User: I have an antibody Fv and its target, an ESAT-6-like protein from Mycobacteriaceae.

Target: MSQIRHSFAAIEGQLAEMTGTVAVLTAKREEMDSELTTWTNYWHGDAHEAANQFSRRVTSTLDNVITATNNYIKKANIANEEMRAQEATNAAQWA

Starting Fv: VH: EVKLQESGPSLVKPSQTLSLTCSVTGDSITRGNWSWIRQFPGNRLEYMGFVDSLGVTLYNPSLKSRISITRDTSKNQYYLDLNSVTTEDTAVYYCANLFRGYWGQGTTVTVSS VL: DIELTQSPATLSVTPGNSVSISCRASQSVKYLDGEDGLFWYQQKSHESPRLLIKYASRLLSGIPSRFSGSGSGTDFTLSINSVETEDLAVYFCQQFGKTSYTFGGGTKLEIK

Structure prediction before any mutation:
């Protein structure tokens, strides 16, 4: 039987790394707007409209992923802080 | 054209809280990541933290016990609070959107008795 | 934390010559997509930093083509071909590979 033990500080560090990764993803998603606009300007007629619709679907999907990930990070940080506070209370009772 | 402007006191006494405002025009703070950076005498730059599009914050670990970054989306402003300052917090403070390359002009804050 | 070490701290150059500035990271700043989270800035006296290069090698629009960036992972170089007097500044690197987004210590470019 093995047991993986995680400190609250280690969890906090992992959530901070996720937050930093989401920041980079957000920046790259915004850079896509400029690049996609440039790229779709080379298309004409029906191809231009199809390229615009595709780029909007891609960017909308990325926005949903970014939002869902950030909501998860918020909830995970709250849960981790509540568990840290409960452990501190438990430790004080045994002192 | 996107513009960032820092405002706040230029002199703060030791042990007090340094509070700064960044006013953003030409873009919405509900998009992207909005940061605070400071530059010490001697040119060293230090990243302090950001607030993102959903209000999630990420702080430099060396400041985490003293820093708070908040925002008011209705005013399109975000804020820095740095608690318990010492003379070592004397610096030029910048607000910035680092990934887009937008920087404010900077505001000098001196911590002195 | 990822530490960035810039070298040299000061660099003196005659206009028209080329220079290179090194930035070394204590850990890789490479993302899963193969790009490197390293930016280069120019800061002239009494001004805010100006972003020159994103992702190690992507020159921003409006920046002269004599500026270029190279390197990958942990070792990065900012190059200025045929330095002009307007290039006198302090140059900084900054990493976005982890949470702290640290800056290098800066390299002061001087004219002889």
């Amino acid at each position: 039987m093995s047991q993986i033990r995680h400190s609250f500080a280690a969890i906090e560090g992992q959530l901070a790394e996720m937050t930093g990764t989401v920041a980079v993803l957000t920046a790259k998603r915004e850079e896509m707007d400029s690049e996609l606009t440039t790229w779709t300007n080379y298309w004409h007629g029906d191809a231009h409209e199809a390229a615009n619709q595709f780029s909007r679907r891609v960017t909308s999907t990325l926005d949903n992923v970014i939002t869902a990930t950030n909501n998860y990070i918020k909830k995970a940080n709250i849960a981790n802080e509540e568990m840290r506070a409960q452990e501190a209370t438990n430790a004080a009772q045994w002192a | 054209e996107v513009k960032l402007q820092e405002s706040g006191p230029s002199l703060v006494k030791p042990s007090q809280t340094l509070s700064l405002t960044c006013s953003v025009t030409g873009d919405s703070i509900t998009r992207g990541n909005w940061s605070w950076i400071r530059q010490f005498p001697g040119n060293r730059l230090e990243y302090m933290g950001f607030v993102d599009s959903l209000g999630v914050t990420l702080y430099n670990p060396s400041l985490k016990s003293r820093i708070s970054i908040t925002r008011d989306t209705s005013k399109n402003q975000y804020y820095l609070d740095l608690n318990s300052v010492t003379t070592e917090d004397t610096a030029v403070y910048y607000c910035a959107n680092l990934f887009r390359g937008y920087w404010g002009q900077g505001t000098t804050v001196t911590v002195s008795s | 934390d990822i530490e960035l070490t810039q070298s040299p701290a000061t660099l003196s150059v005659t206009p028209g010559n080329s220079v290179s500035i090194s930035c070394r990271a204590s850990q890789s700043v490479k993302y899963l997509d193969g790009e490197d989270g390293l930016f280069w800035y120019q800061q002239k006296s009494h001004e805010s930093p100006r972003l020159l290069i994103k992702y190690a090698s992507r020159l921003l629009s409006g920046i002269p083509s004599r500026f270029s960036g190279s390197g990958s992972g942990t070792d990065f170089t900012l190059s200025i071909n045929s330095v002009e007097t307007e290039d006198l500044a302090v140059y900084f690197c900054q990493q976005f590979g982890k949470t702290s987004y640290t800056f290098g210590g800066g390299t002061k470019l001087e004219i002889k």

How does it sit?

Advisor: It lies across two target helices. Heavy-chain CDR-H2 reaches target N70 and K74, while heavy-chain F50 and F99 cover target T19, A23, V24 and A27. Light-chain D33 and E35 form salt bridges with target K28, and light-chain K54 with target E31. Numbering is sequential along each chain, not an antibody scheme. All structures and binding effects here are computed, not measured. Each design is compared with the best so far, the parent.

User: What happens if light-chain D33A and K54H replace the residues paired with target K28 and E31?

Advisor: Predicted binding is far weaker, with no reliable pose. Alanine is uncharged and histidine mostly neutral, so losing two charge pairs is a likely cause, though their shares are unknown.

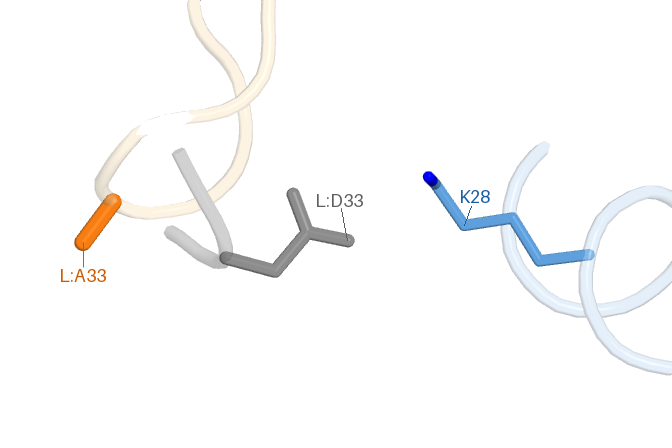
Light-chain D33A near target K28, overlaid on the parent's pose, with the old side chain gray, the new one orange and target residues blue. Only one of the repeated predictions is pictured each time, with dashes for its possible hydrogen bonds; the text counts only contacts that most of the models share.

User: And heavy-chain D52R with R100Y? D52 hydrogen-bonds to target N70, and R100 grazes target E30.

Advisor: This ranks far lower, again without a dependable pose. Arginine may be too long for position 52, and tyrosine removes a positive charge near target E30.

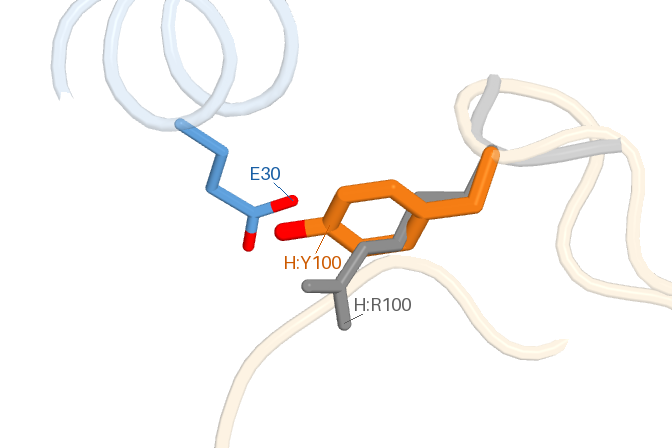
Heavy-chain R100Y near target E30, overlaid on the parent's pose.

User: How about heavy-chain L54A with light-chain L32F? L54 rests on target T67 and N70 and bonds to K74 through its backbone; L32 has no lasting contact.

Advisor: It comes out ahead in the prediction and becomes the parent. A54 keeps the backbone bond and target N70, while F32 brushes target T21 and L25. Heavy-chain D52 loses its hydrogen bond. The ring may be reaching nonpolar surface, but these contacts hardly explain the gain.

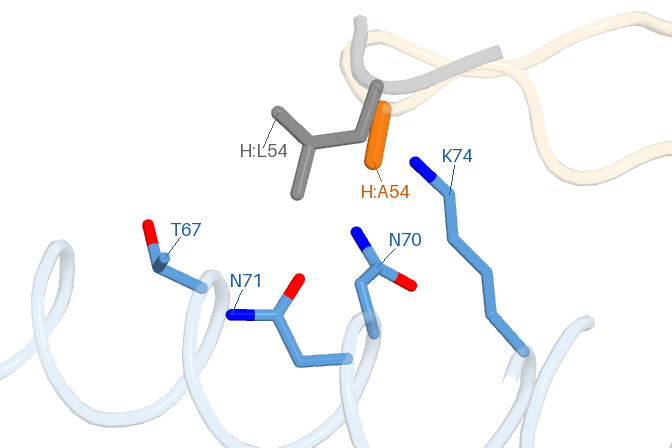
Heavy-chain L54A beside target T67, N70 and K74.

User: What about heavy-chain D52L, A54L and V56N? D52 now skims target T19 and N70, A54 meets N70 and K74, and V56 lies against T19 and K74.

Advisor: Predicted affinity rises, and all three carry forward. L52 packs against target V22 and A23, L54 regains target T67, and N56 hydrogen-bonds to target N70's side chain and backbone. Heavy-chain N33 loses its hold on target A23. Leucine plausibly suits the nonpolar patch and asparagine its polar partner, though no single change can take the credit.

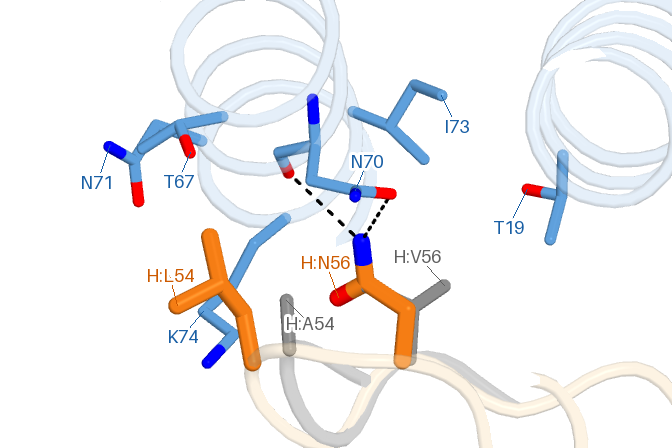
Heavy-chain V56N and A54L near target T67, N70 and K74.

User: What do light-chain Y31W and Y101F do? Y31 covers target V24 and K28; Y101 hardly reaches target A23.

Advisor: Predicted affinity is about the same, so the parent stays. W31 covers the same residues, and F101 has no lasting contact. Neither tyrosine hydroxyl seems essential.

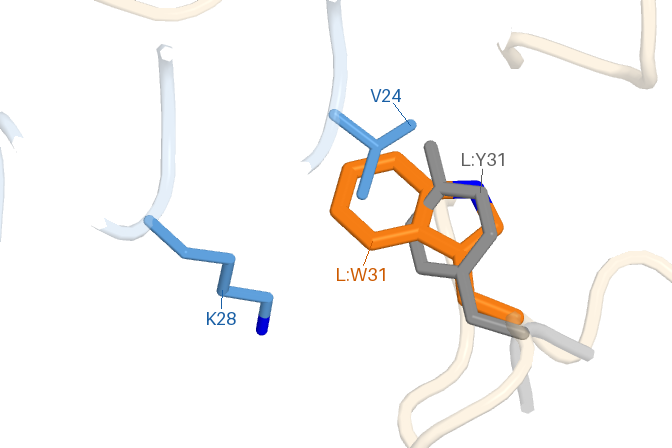
Light-chain Y31W beside target V24 and K28.

User: And heavy-chain G32N and N56Y with light-chain D33F? G32's backbone bonds to target E30, N56 to target N70, and D33 pairs with target K28.

Advisor: The design falls far behind in the prediction, and its pose is uncertain. Bulky rings replace two polar partners, probably sacrificing hydrogen bonds and a salt bridge. Losing glycine may also strain CDR-H1.

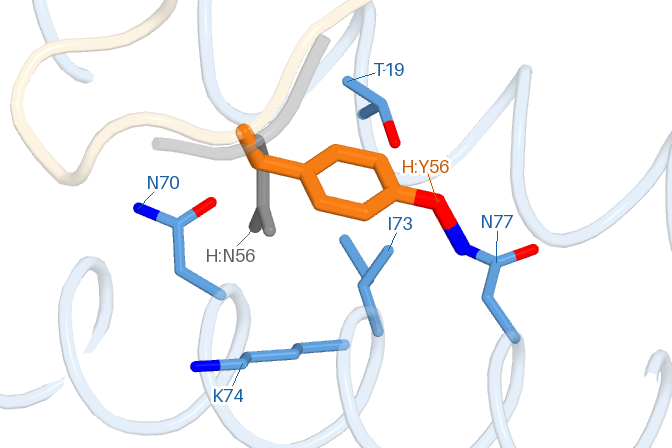
Heavy-chain N56Y near target N70, I73 and K74.

User: What of heavy-chain N33R and L54I? N33 grazes target A23, and L54 meets target T67, N70 and K74.

Advisor: Predicted affinity is much lower. R33 only brushes target A23 and E30, while I54 trades target T67 for N71 and keeps the backbone bond. The contacts don't account for so large a drop.

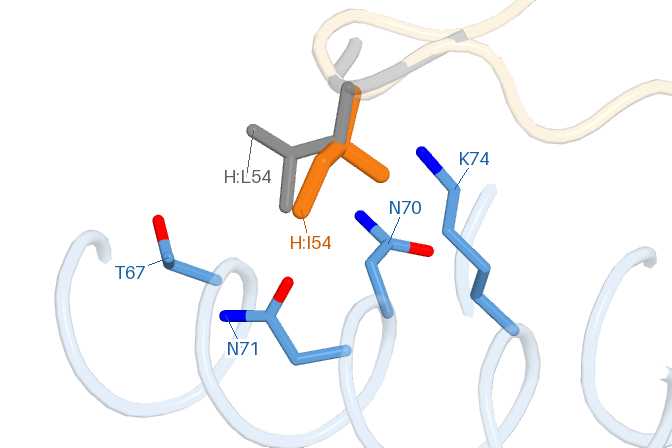
Heavy-chain L54I near target T67, N70, N71 and K74.

User: Suppose heavy-chain F50Y comes with L58G. F50 sits on target T19 and A23, and L58 on target A16.

Advisor: Predicted binding is much weaker. Y50 keeps only target A23, and G58 makes no stable contact. Thinner packing along this helix is the likely cost, and the added hydroxyl may fit poorly.

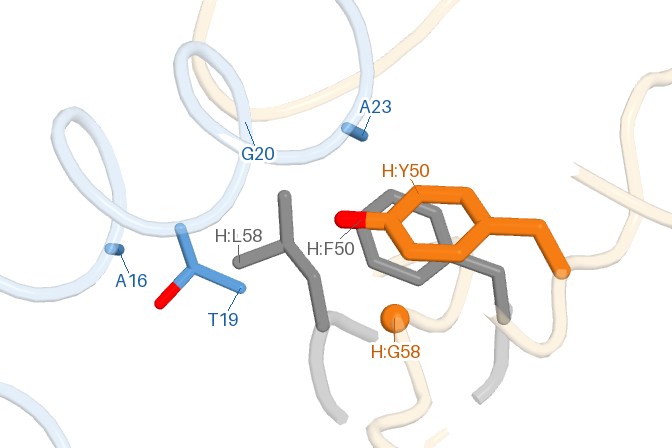
Heavy-chain F50Y and L58G beside target A16, T19 and A23.

User: How do heavy-chain R31G and T57S fare with light-chain K98W? R31 and T57 skim target E30 and T19 respectively, and K98 lies against target E17.

Advisor: They rank far lower. G31 and S57 keep those faint contacts, while W98 spreads over target E17, T21 and V24. Despite that wider coverage, removing two positive charges near target glutamates may hurt.

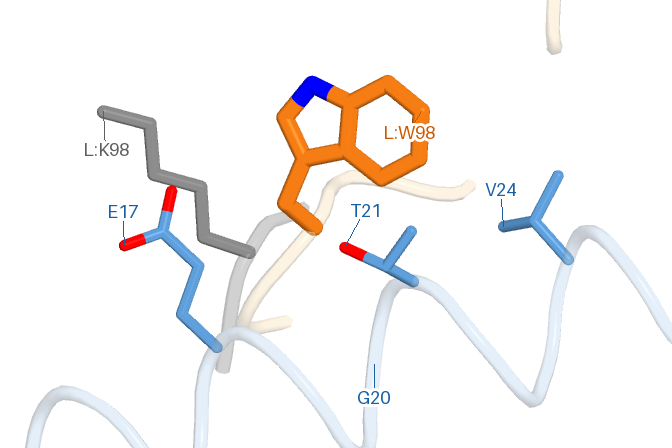
Light-chain K98W near target E17, T21 and V24.

User: And heavy-chain L58R with light-chain Y31W and F32W? L58 touches target A16, Y31 target V24 and K28, and F32 target L25.

Advisor: The ranking hardly moves, and the parent stays. R58 and W31 keep the old contacts, and W32 adds target V24 and K28, while light-chain T99 loses target A16. These sites seem to tolerate larger side chains without clear benefit.

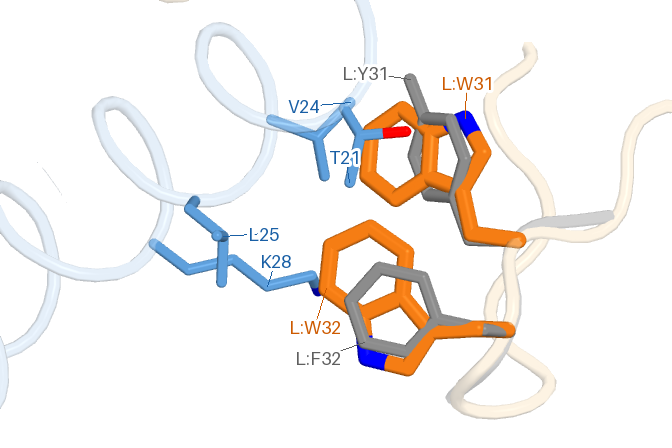
Light-chain F32W and Y31W beside target V24, L25 and K28.

User: What about heavy-chain F99E and light-chain R58F? F99 covers target V24 and A27; R58 now pairs with target E31.

Advisor: Predicted affinity falls sharply. E99 keeps only target A27, and F58 loses the salt bridge. A carboxylate probably suits that nonpolar patch poorly, though either change could be responsible.

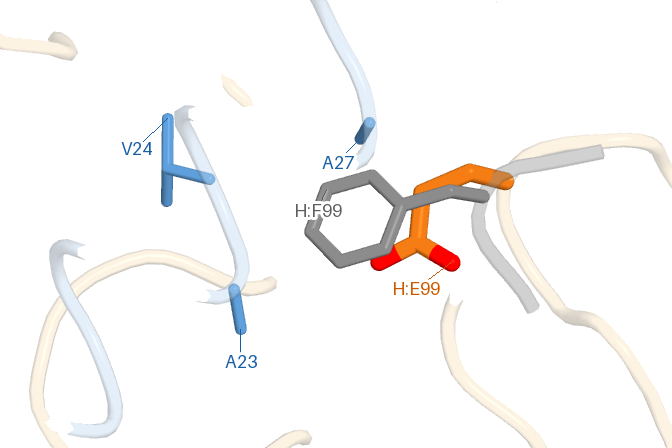
Heavy-chain F99E near target A23, V24 and A27.

User: And heavy-chain F50R with light-chain R58K, where the old residues meet target T19 and A23, and target E31, respectively?

Advisor: This comes out far behind in the prediction, with no trustworthy pose. Lysine preserves the charge, so the likelier culprit is charged arginine replacing a packed ring.

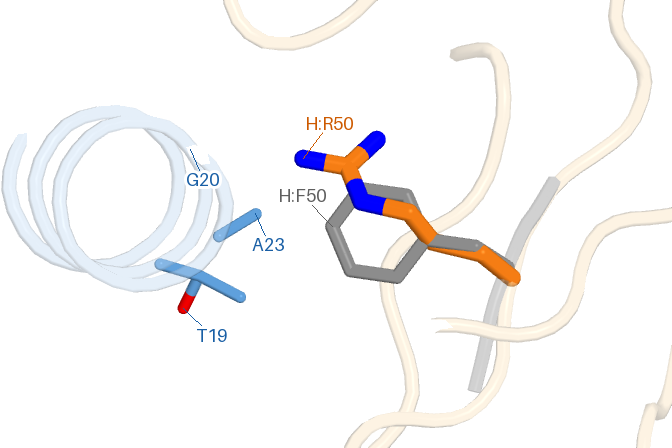
Heavy-chain F50R near target T19, G20 and A23, overlaid on the parent's pose.

User: How about heavy-chain S53A and light-chain Y31F? S53 hydrogen-bonds to target N70, and Y31 lies on target V24 and K28.

Advisor: Predicted binding is stronger, making this the parent. A53 packs against target N70, and F31 keeps only target V24. Nearby, heavy-chain N56 gains target I73, and light-chain F32 gains target T21 and V24. Shedding two hydroxyls may let both loops settle more snugly.

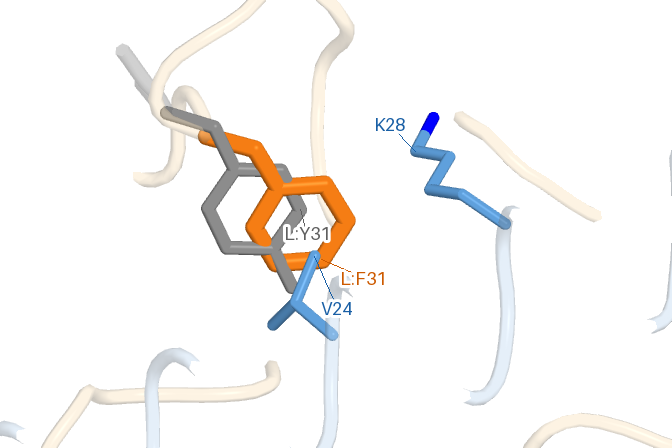
Light-chain Y31F beside target V24 and K28.

User: What happens with heavy-chain L52D and F99H plus light-chain F31Y? L52 contacts target V22 and A23, F99 target V24 and A27, and F31 target V24.

Advisor: The design ranks much lower. D52 merely brushes target N70, H99 loses target V24, and Y31 regains target K28. Heavy-chain N56 also drops a hydrogen bond to target N70. All three changes add polarity, which probably weakens the nonpolar packing.

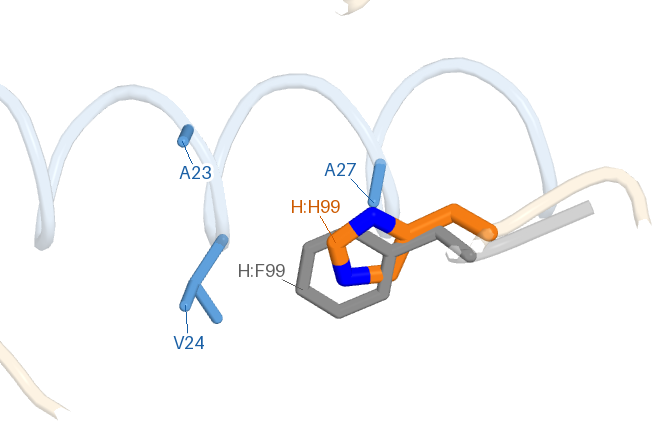
Heavy-chain F99H near target A23, V24 and A27.

User: And heavy-chain N56G with light-chain Y101W? N56 bonds to target N70 and touches I73 and K74; Y101 grazes target A23.

Advisor: Predicted affinity is lower. G56 has no lasting contact, and heavy-chain L54 loses its backbone bond to target K74. W101 packs against target A23, apparently too little to offset the loosened CDR-H2.

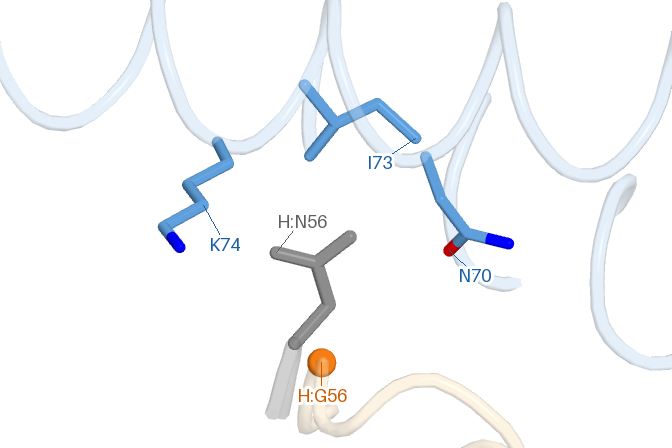
Heavy-chain N56G near target N70, I73 and K74.

User: What do light-chain F31S and Y101D do? F31 rests on target V24, and Y101 skims target A23.

Advisor: Predicted binding is far weaker. S31 hardly reaches target V24 and K28, and D101 has no stable contact. Serine likely leaves the valine poorly covered, and aspartate may bring an unpaired charge to the interface.

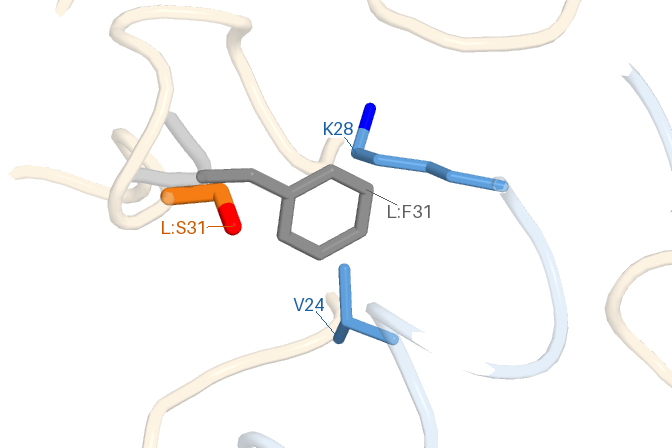
Light-chain F31S beside target V24 and K28.

User: And heavy-chain L52H with light-chain T99N? L52 touches target V22 and A23, and T99 target A16 and E17.

Advisor: It comes out behind in the prediction. H52 keeps target V22 and hydrogen-bonds to target T26 but loses A23, while N99 only grazes its old partners. Light-chain K98 also loses target E17. The new bond seemingly cannot repay the lost packing.

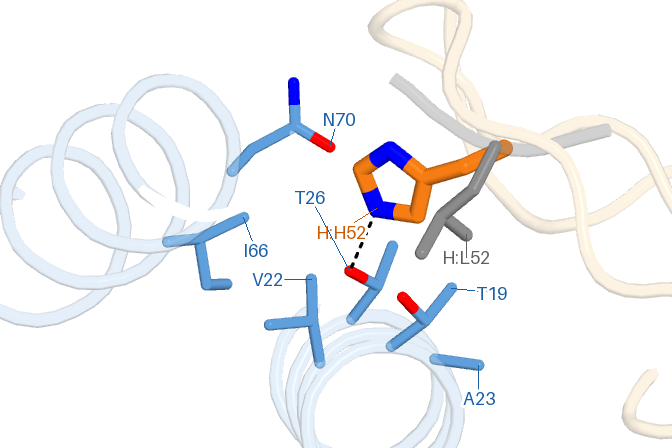
Heavy-chain L52H near target V22, A23 and T26.

User: Which design is best overall?

Advisor: The one carrying heavy-chain D52L, S53A and V56N with light-chain L32F and Y31F. It ranks far higher than the start, with moderate confidence in its predicted interface.

Final Fv: VH: EVKLQESGPSLVKPSQTLSLTCSVTGDSITRGNWSWIRQFPGNRLEYMGFVLALGNTLYNPSLKSRISITRDTSKNQYYLDLNSVTTEDTAVYYCANLFRGYWGQGTTVTVSS VL: DIELTQSPATLSVTPGNSVSISCRASQSVKFFDGEDGLFWYQQKSHESPRLLIKYASRLLSGIPSRFSGSGSGTDFTLSINSVETEDLAVYFCQQFGKTSYTFGGGTKLEIK

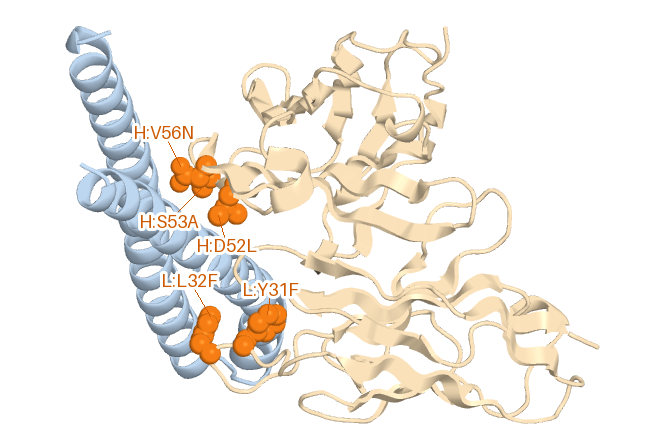
The whole final complex, with the target pale blue, the binder pale orange and side chains that differ from the start as orange spheres.

User: What does this target want from a binder?

Advisor: The predictions favor nonpolar cover from target T19 to A27: phenylalanine at heavy-chain 50 and 99, leucine at heavy-chain 52, and aromatic rings at light-chain 31 and 32. Around target N70, they favor a small heavy-chain A53, hydrogen bonds from heavy-chain N56, and heavy-chain L54's backbone bond to target K74. The edges appear to want complementary charge: light-chain D33 and E35 for target K28, light-chain K54 for target E31, and heavy-chain K64 for target E12.

They disfavor charged or polar groups on the nonpolar patch, glycine in place of contacting side chains, and removing the charge pairs, while extra bulk is no guarantee of a gain. Because the changes come in groups, each single-position preference remains an inference.